# Reading a minibinder interface on an mRNA interferase

The target is an mRNA interferase from the Terrabacteria group.

Target sequence: MRRGEIRWADLDPGRGAESNKRRPAVIVSNDGANTTAARLGRGVITVVPVTSNIDRVYPFQVLLPSATTGLAHDSKAQAEQVRSIAGERVGSLIGTVTGVQLAALDEALRLHLAL

Starting minibinder: SEEELDELERFVESSKSPGKVIALASALYNFLDEEGRKKLKSMFKNPPKNLEEAKRRFRKLLREAREAYRERKRRQ

Folding the sequences together gives this model.
């Protein structure tokens, strides 16, 4: 697991039947933390959820075109929904955001978090 | 709304980072027509080389976004 990877993730464990659906998510925790979580077989990975609902894209969200990401549809990363999940909830690799997209996501996180 | 576009313009013009300008461009998606959306996507695929180019490309997209948005409102 590396920062900038898009993976299937179980994001909504507390939402009943709807929360059993996995969604794409971008890994945004640093690689030191990612490596430690994988080595220990436990711990948390910080992710930004991805959705194909792009009817509205806010300044704290980043467009993720399908052509460069491996996603089935043009999508967006929702930096305002950044969250930690248990590492075992992180699934298979879908793709990796480009360096430009990752830098854009960094700025979206800074904007939303007032950093 | 046009207030949202005005706010984006202020954030971009005060920015010292090409990455921030590119990030803010995503918010233009819903205001743009299909041709503008292709140009926006190309900003991620073929990114601007420096801050000046980033702002110049953003300003062009912003003008297109304002025009497309106003045109859609006239039809309603």
């Amino acid at each position: 697991m590396r920062r900038g990877e898009i993976r299937w993730a179980d994001l909504d464990p507390g939402r009943g039947a709807e929360s059993n659906k996995r969604r794409p998510a971008v890994i945004v925790s640093n690689d030191g933390a990612n490596t430690t979580a994988a080595r220990l077989g436990r711990g948390v990975i910080t992710v930004v959820p991805v959705t194909s609902n792009i009817d509205r894209v806010y300044p704290f969200q980043v467009l993720l075109p399908s052509a460069t990401t491996g996603l089935a549809h043009d999508s967006k990363a929702q930096a305002e929904q950044v969250r930690s999940i248990a590492g075992e909830r992180v699934g298979s690799l879908i793709g990796t955001v480009t360096g430009v997209q990752l830098a854009a996501l960094d700025e979206a996180l800074r904007l939303h978090l007032a950093l | 709304s046009e207030e949202e576009l005005d706010e984006l313009e202020r954030f971009v013009e005060s920015s010292k980072s090409p990455g921030k300008v590119i990030a803010l461009a995503s918010a233009l998606y819903n205001f743009l027509d299909e041709e503008g959306r292709k140009k926006l996507k190309s900003m991620f695929k073929n990114p601007p080389k420096n801050l000046e180019e980033a702002k110049r490309r953003f300003r062009k997209l912003l003008r297109e976004a304002r025009e497309a948005y106003r045109e859609r409102k006239r039809r309603q």

All structures and binding outcomes described here were computed, and none was measured.

## Side chains facing target P59 and L63

Trial 1 made the substitution A27->W in the binder's second helix, where alanine rested against target P59. The design ranked worse than the starting one, and its placement on the target was uncertain. A tryptophan ring was probably too large for a space where a methyl group already reached the proline.

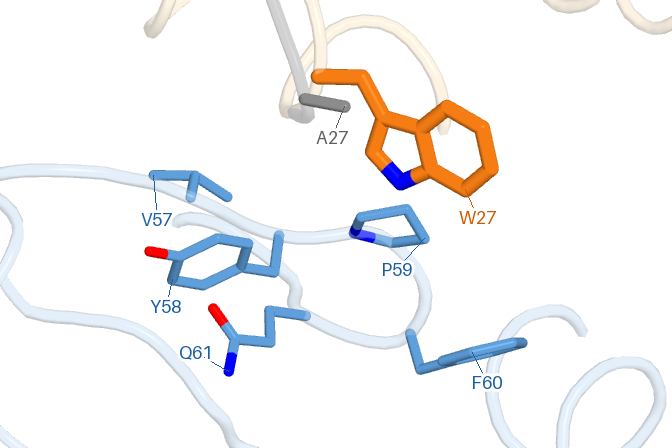
A27->W near target Y58, P59 and F60, with the old side chain gray, the new one orange and target residues blue. Only one of the repeated predictions is pictured each time, with dashes for its possible hydrogen bonds; the text goes by what most predictions agree on, which may be fewer bonds.

Trial 2 tested L40->N in the third helix, replacing a leucine that lay against target L63. The modelled interaction became far weaker, and no reliable binding arrangement emerged. Asparagine is shorter and polar, so it likely made a poor partner for the target's hydrocarbon side chain.

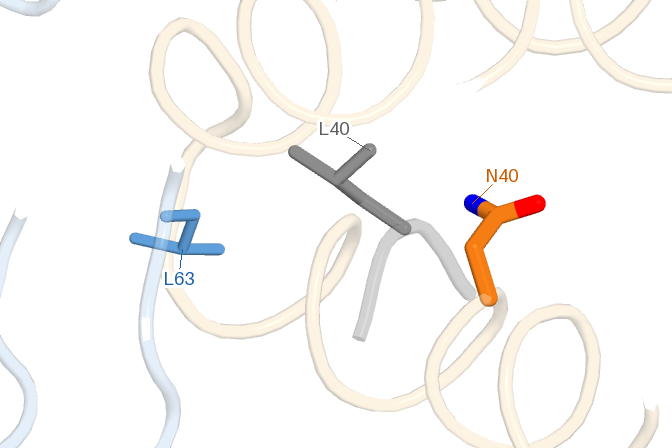
L40->N beside target L63, with the variant overlaid on the earlier design's pose.

Trial 3 combined L8->V and S26->Q. In the first helix, L8 touched target P59; in the second, S26 sat against target V62 and L63 and hydrogen-bonded to the L63 backbone. The pair ranked worse, with the binder's position left in doubt. Valine may have fallen short of P59, or glutamine may have been too long to keep serine's hydrogen bond, but the two effects could not be separated.

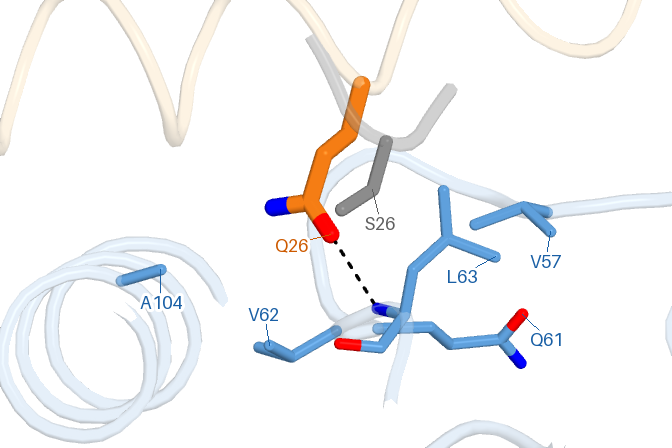
S26->Q near target Q61, V62 and L63.

## Along the binder's second helix

Trial 4 introduced N30->G. The binder's asparagine had hydrogen-bonded to the backbone of target I54, D55 and V57 and leaned on R56. The variant ranked better and became the best design so far. Glycine only grazed target D55, and binder K45 lost its contact with target T68. These losses did not explain the gain, though removing the side chain may have eased crowding against the target loop.

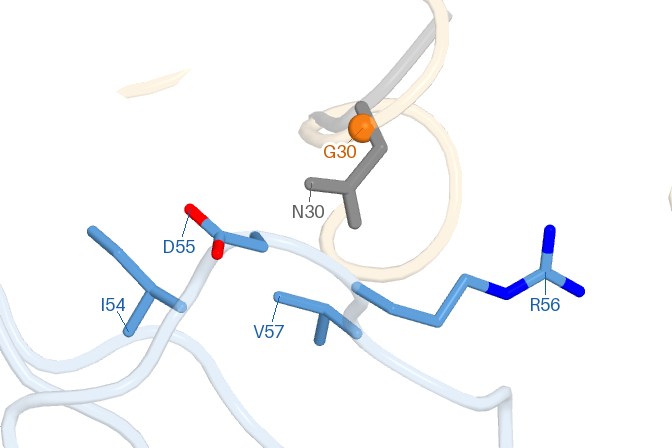
N30->G beside the target loop from I54 to V57.

Trial 5, now with G30 in place, tried A23->V where the binder's alanine met target A104. The design ranked far worse and could not be placed with confidence. An alanine facing an alanine lets helices approach closely, and valine's branched side chain probably did not fit between them.

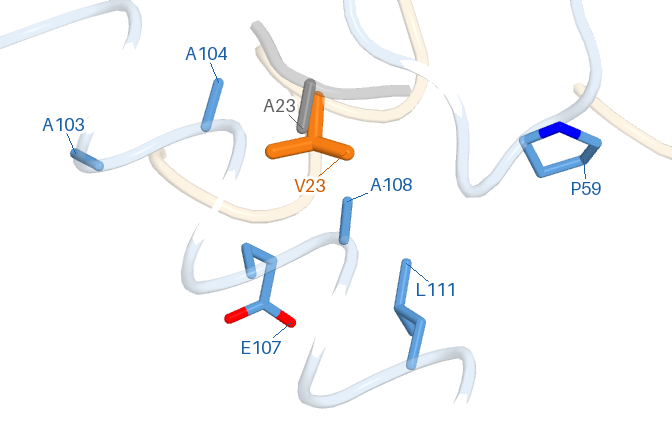
A23->V near target A104, E107 and A108.

In trial 6, Y29->Q replaced a binder tyrosine that covered target I54, V57 and L63. This substitution was expected to hurt greatly. No dependable pose was found, plausibly because a flexible polar side chain could not cover that hydrophobic patch as a broad ring had.

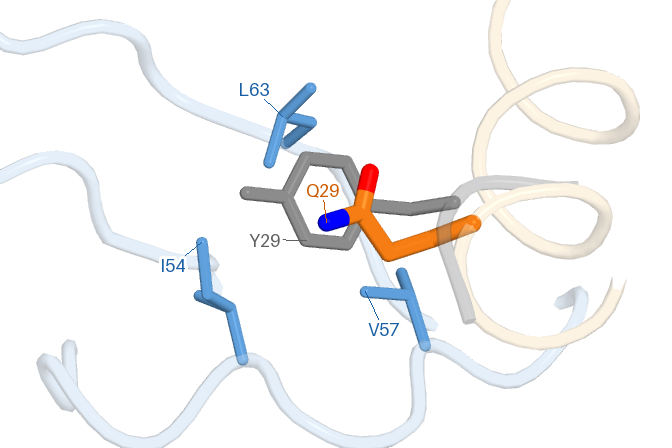
Y29->Q facing target I54, V57 and L63.

## Around the target helix, and the L63 patch

Trial 7 paired K20->Q with E64->L. Binder K20 lay against target E107, while E64, in the fourth helix, had no lasting target contact. The modelled interaction got stronger, and both substitutions were carried forward. Q20 still met E107, binder S17 gained a hydrogen bond to that glutamate, and L64 stayed off the interface. Glutamine may have made room for the serine, or leucine may have steadied the binder's fold; neither was tested alone.

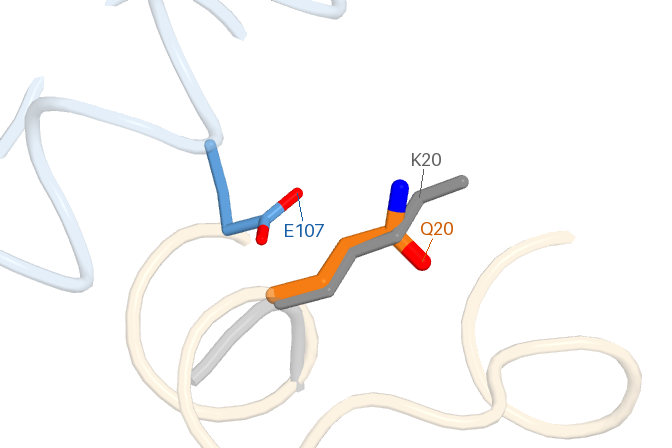
K20->Q next to target E107.

Trial 8 made G19->N and A27->Q together. Binder G19 only brushed target A104 and E107, and A27 rested on target P59. The ranking was essentially unchanged, so neither was kept. N19 reached target A103, and Q27 touched Y58 as well as P59. However, binder L8, I22 and F44 lost contact with target P59, V100 and Q101, respectively, so gains and losses may have cancelled.

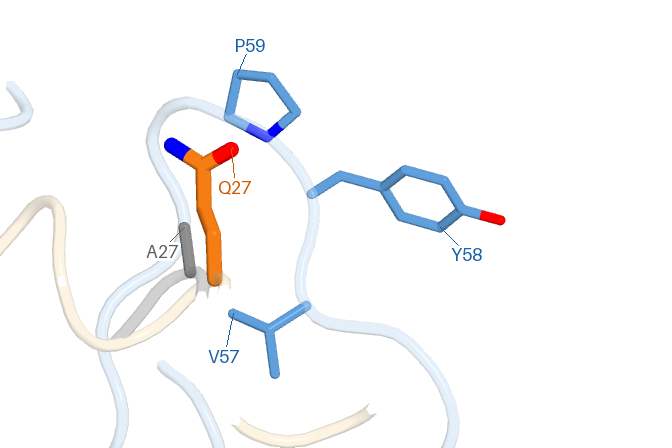
A27->Q near target V57, Y58 and P59.

Trial 9 returned to the binder leucine against target L63, with L40->W. It ranked far worse than the best design so far. Tryptophan still touched L63, but binder Y29 and F44 parted from target V57 and V62, respectively, and the S17 hydrogen bond to target E107 disappeared. The large ring probably shifted the binder. Taken with the asparagine result, this suggested that both size and hydrophobicity mattered at position 40.

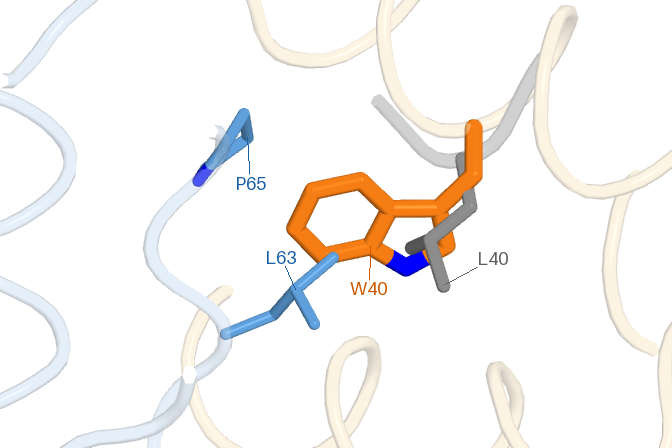
L40->W beside target L63 and P65.

Trial 10 tested P18->K at the start of the binder's second helix, where proline made no persistent target contact. The substitution was expected to make little difference and was not retained. Lysine did not engage the target either, which likely explained the tolerance.

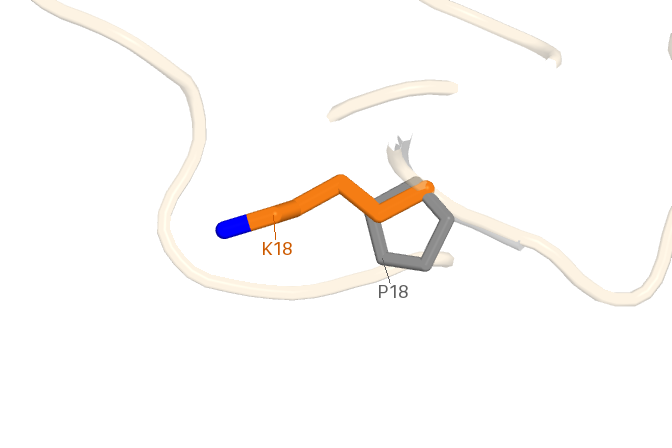
P18->K, with no target residue near enough to be drawn.

Trial 11 changed the next binder residue with G19->P, replacing the glycine that skimmed target A104 and E107. This was expected to help, and the variant became the best design so far. Proline settled against target A103. Its ring restricts the backbone and is often well accommodated in a helix's first turn, so it may have stiffened this end while adding a nonpolar contact. Asparagine had also reached A103 without a net gain, but that comparison was clouded by the accompanying A27->Q.

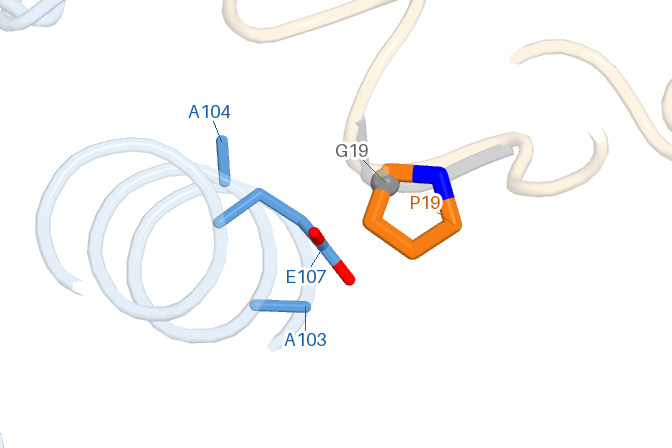
G19->P near target A103, A104 and E107.

## The third helix and the region of target V100

Trial 12 reversed two charges in the binder's third helix with E34->K and K45->E. Neither original residue held a steady target contact in the best design so far. The design ranked about the same and was set aside. K34 stayed clear of the target, and E45 only skirted target P65, A67 and T68, none of which offered a positive charge to pair with.

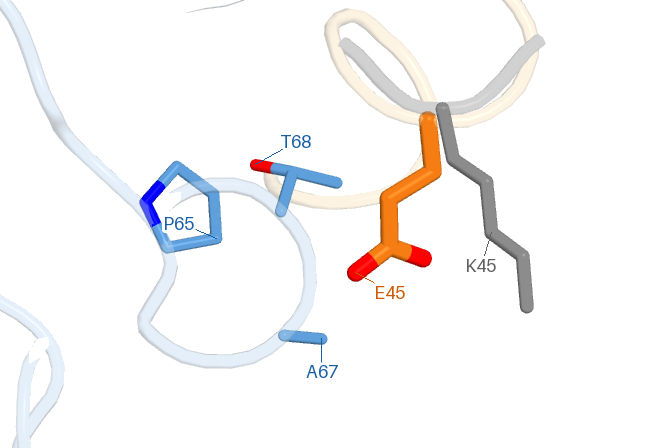
K45->E near target P65, A67 and T68.

Trial 13 tried I22->F in the second helix, where the binder's isoleucine pressed against target V100. The modelled interaction weakened. Phenylalanine kept that contact, but binder S17 lost its hydrogen bond to target E107, and binder F44 no longer touched target V62. As with W40, a bulkier residue seemed to hold its own partner while disturbing the fit elsewhere.

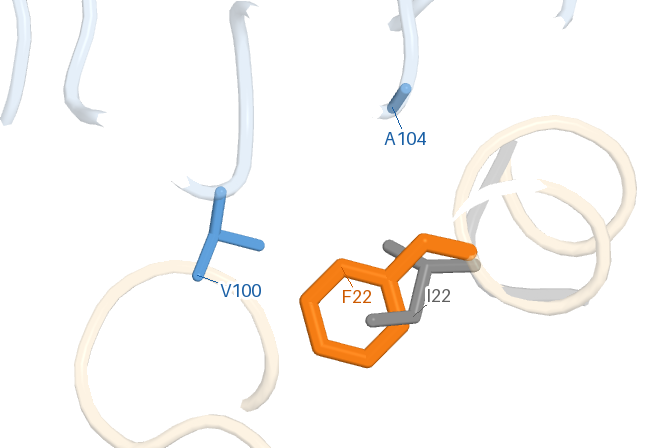
I22->F beside target V100 and A104.

In trial 14, F44->E replaced a ring in the third helix that spanned target V62, L63, P65 and Q101. The variant ranked worse. Glutamate still reached P65 and Q101 but lost V62 and L63, suggesting that a charged side chain could not take over the ring's hydrophobic packing.

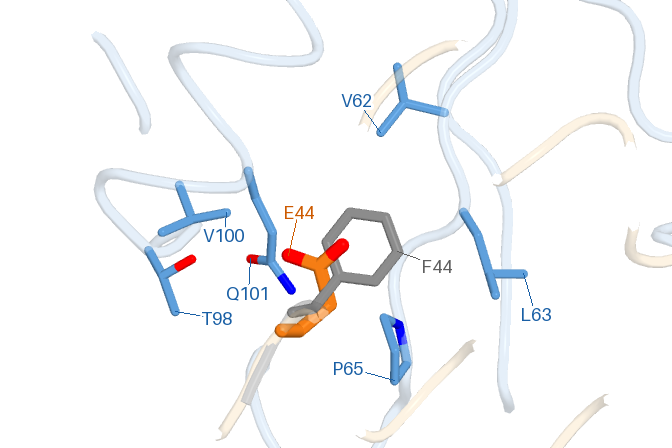
F44->E among target V62, L63, P65 and Q101.

Trial 15 tested K45->E alone, again replacing a binder lysine with no steady target partner. The modelled interaction stayed much as it was, and lysine was kept. E45 once more made only glancing contact with target P65, A67 and T68. It therefore seemed unlikely that E34->K had masked a benefit in trial 12.

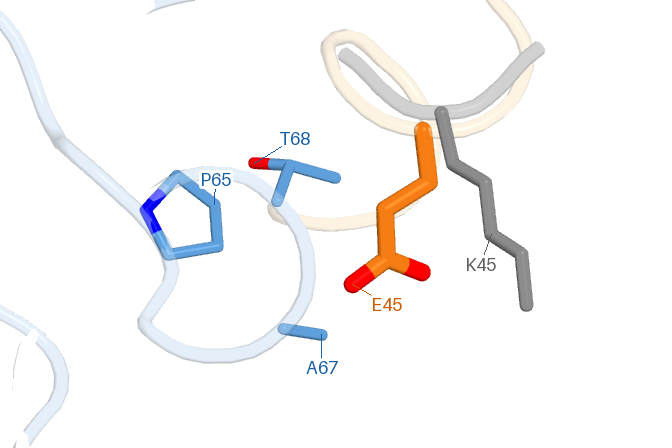
K45->E with target P65, A67 and T68.

Trial 16 combined K45->E with Q76->R at the binder's C-terminus; neither original residue consistently touched the target. The ranking again held level, and neither substitution was adopted. E45 brushed target A67 and T68, while R76 found no lasting partner. Both positions were probably too peripheral for these charge changes to matter.

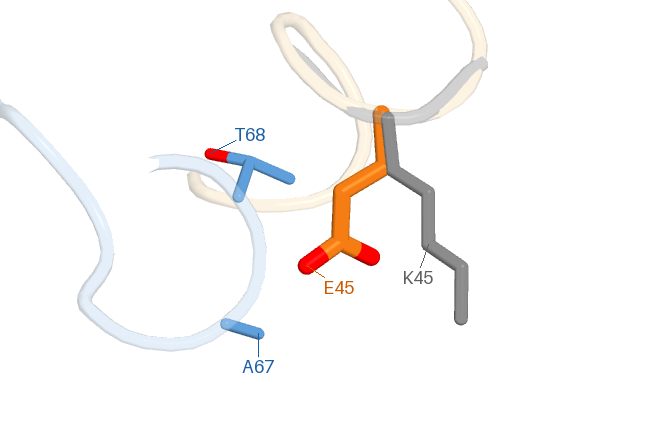
K45->E beside target A67 and T68.

## What the target wants from a binder

The best design overall came from trial 11. It carried G19->P, K20->Q, N30->G and E64->L, ranked far better than the starting design, and had a confidently predicted interface.

Final minibinder: SEEELDELERFVESSKSPPQVIALASALYGFLDEEGRKKLKSMFKNPPKNLEEAKRRFRKLLRLAREAYRERKRRQ

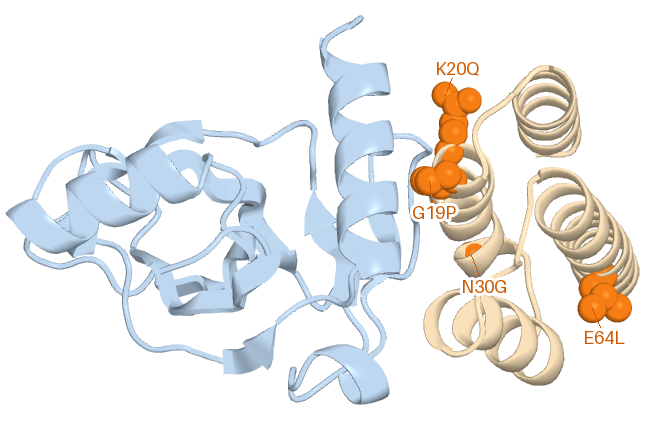
The final complex, with the target pale blue, the binder pale orange and side chains that differ from the start as orange spheres.

The predictions favored hydrophobic cover around target L63, supplied by aromatic residues at binder positions 29 and 44 and leucine at 40. Binder I22 and P47 met target V100, where isoleucine ranked above phenylalanine. Close approaches suited small residues: alanine at 23 against target A104, alanine at 27 against target P59, and glycine at 30 near target D55. Proline was favored at 19, against target A103.

Polar contacts completed the modelled interface. Binder S26 hydrogen-bonded to the target's L63 backbone, S17 and Q20 met target E107, and binder E4 and K41 formed salt bridges with target R56 and D74, respectively. Binder F11 and L24 added packing on target L111 and P59. The individual contributions of these contacts were not isolated.

The predictions argued against polar replacements at binder positions 29, 40 and 44, branching at 23, and large rings at 22, 27 and 40. Charge changes at 18, 34, 45 and 76 offered no predicted advantage.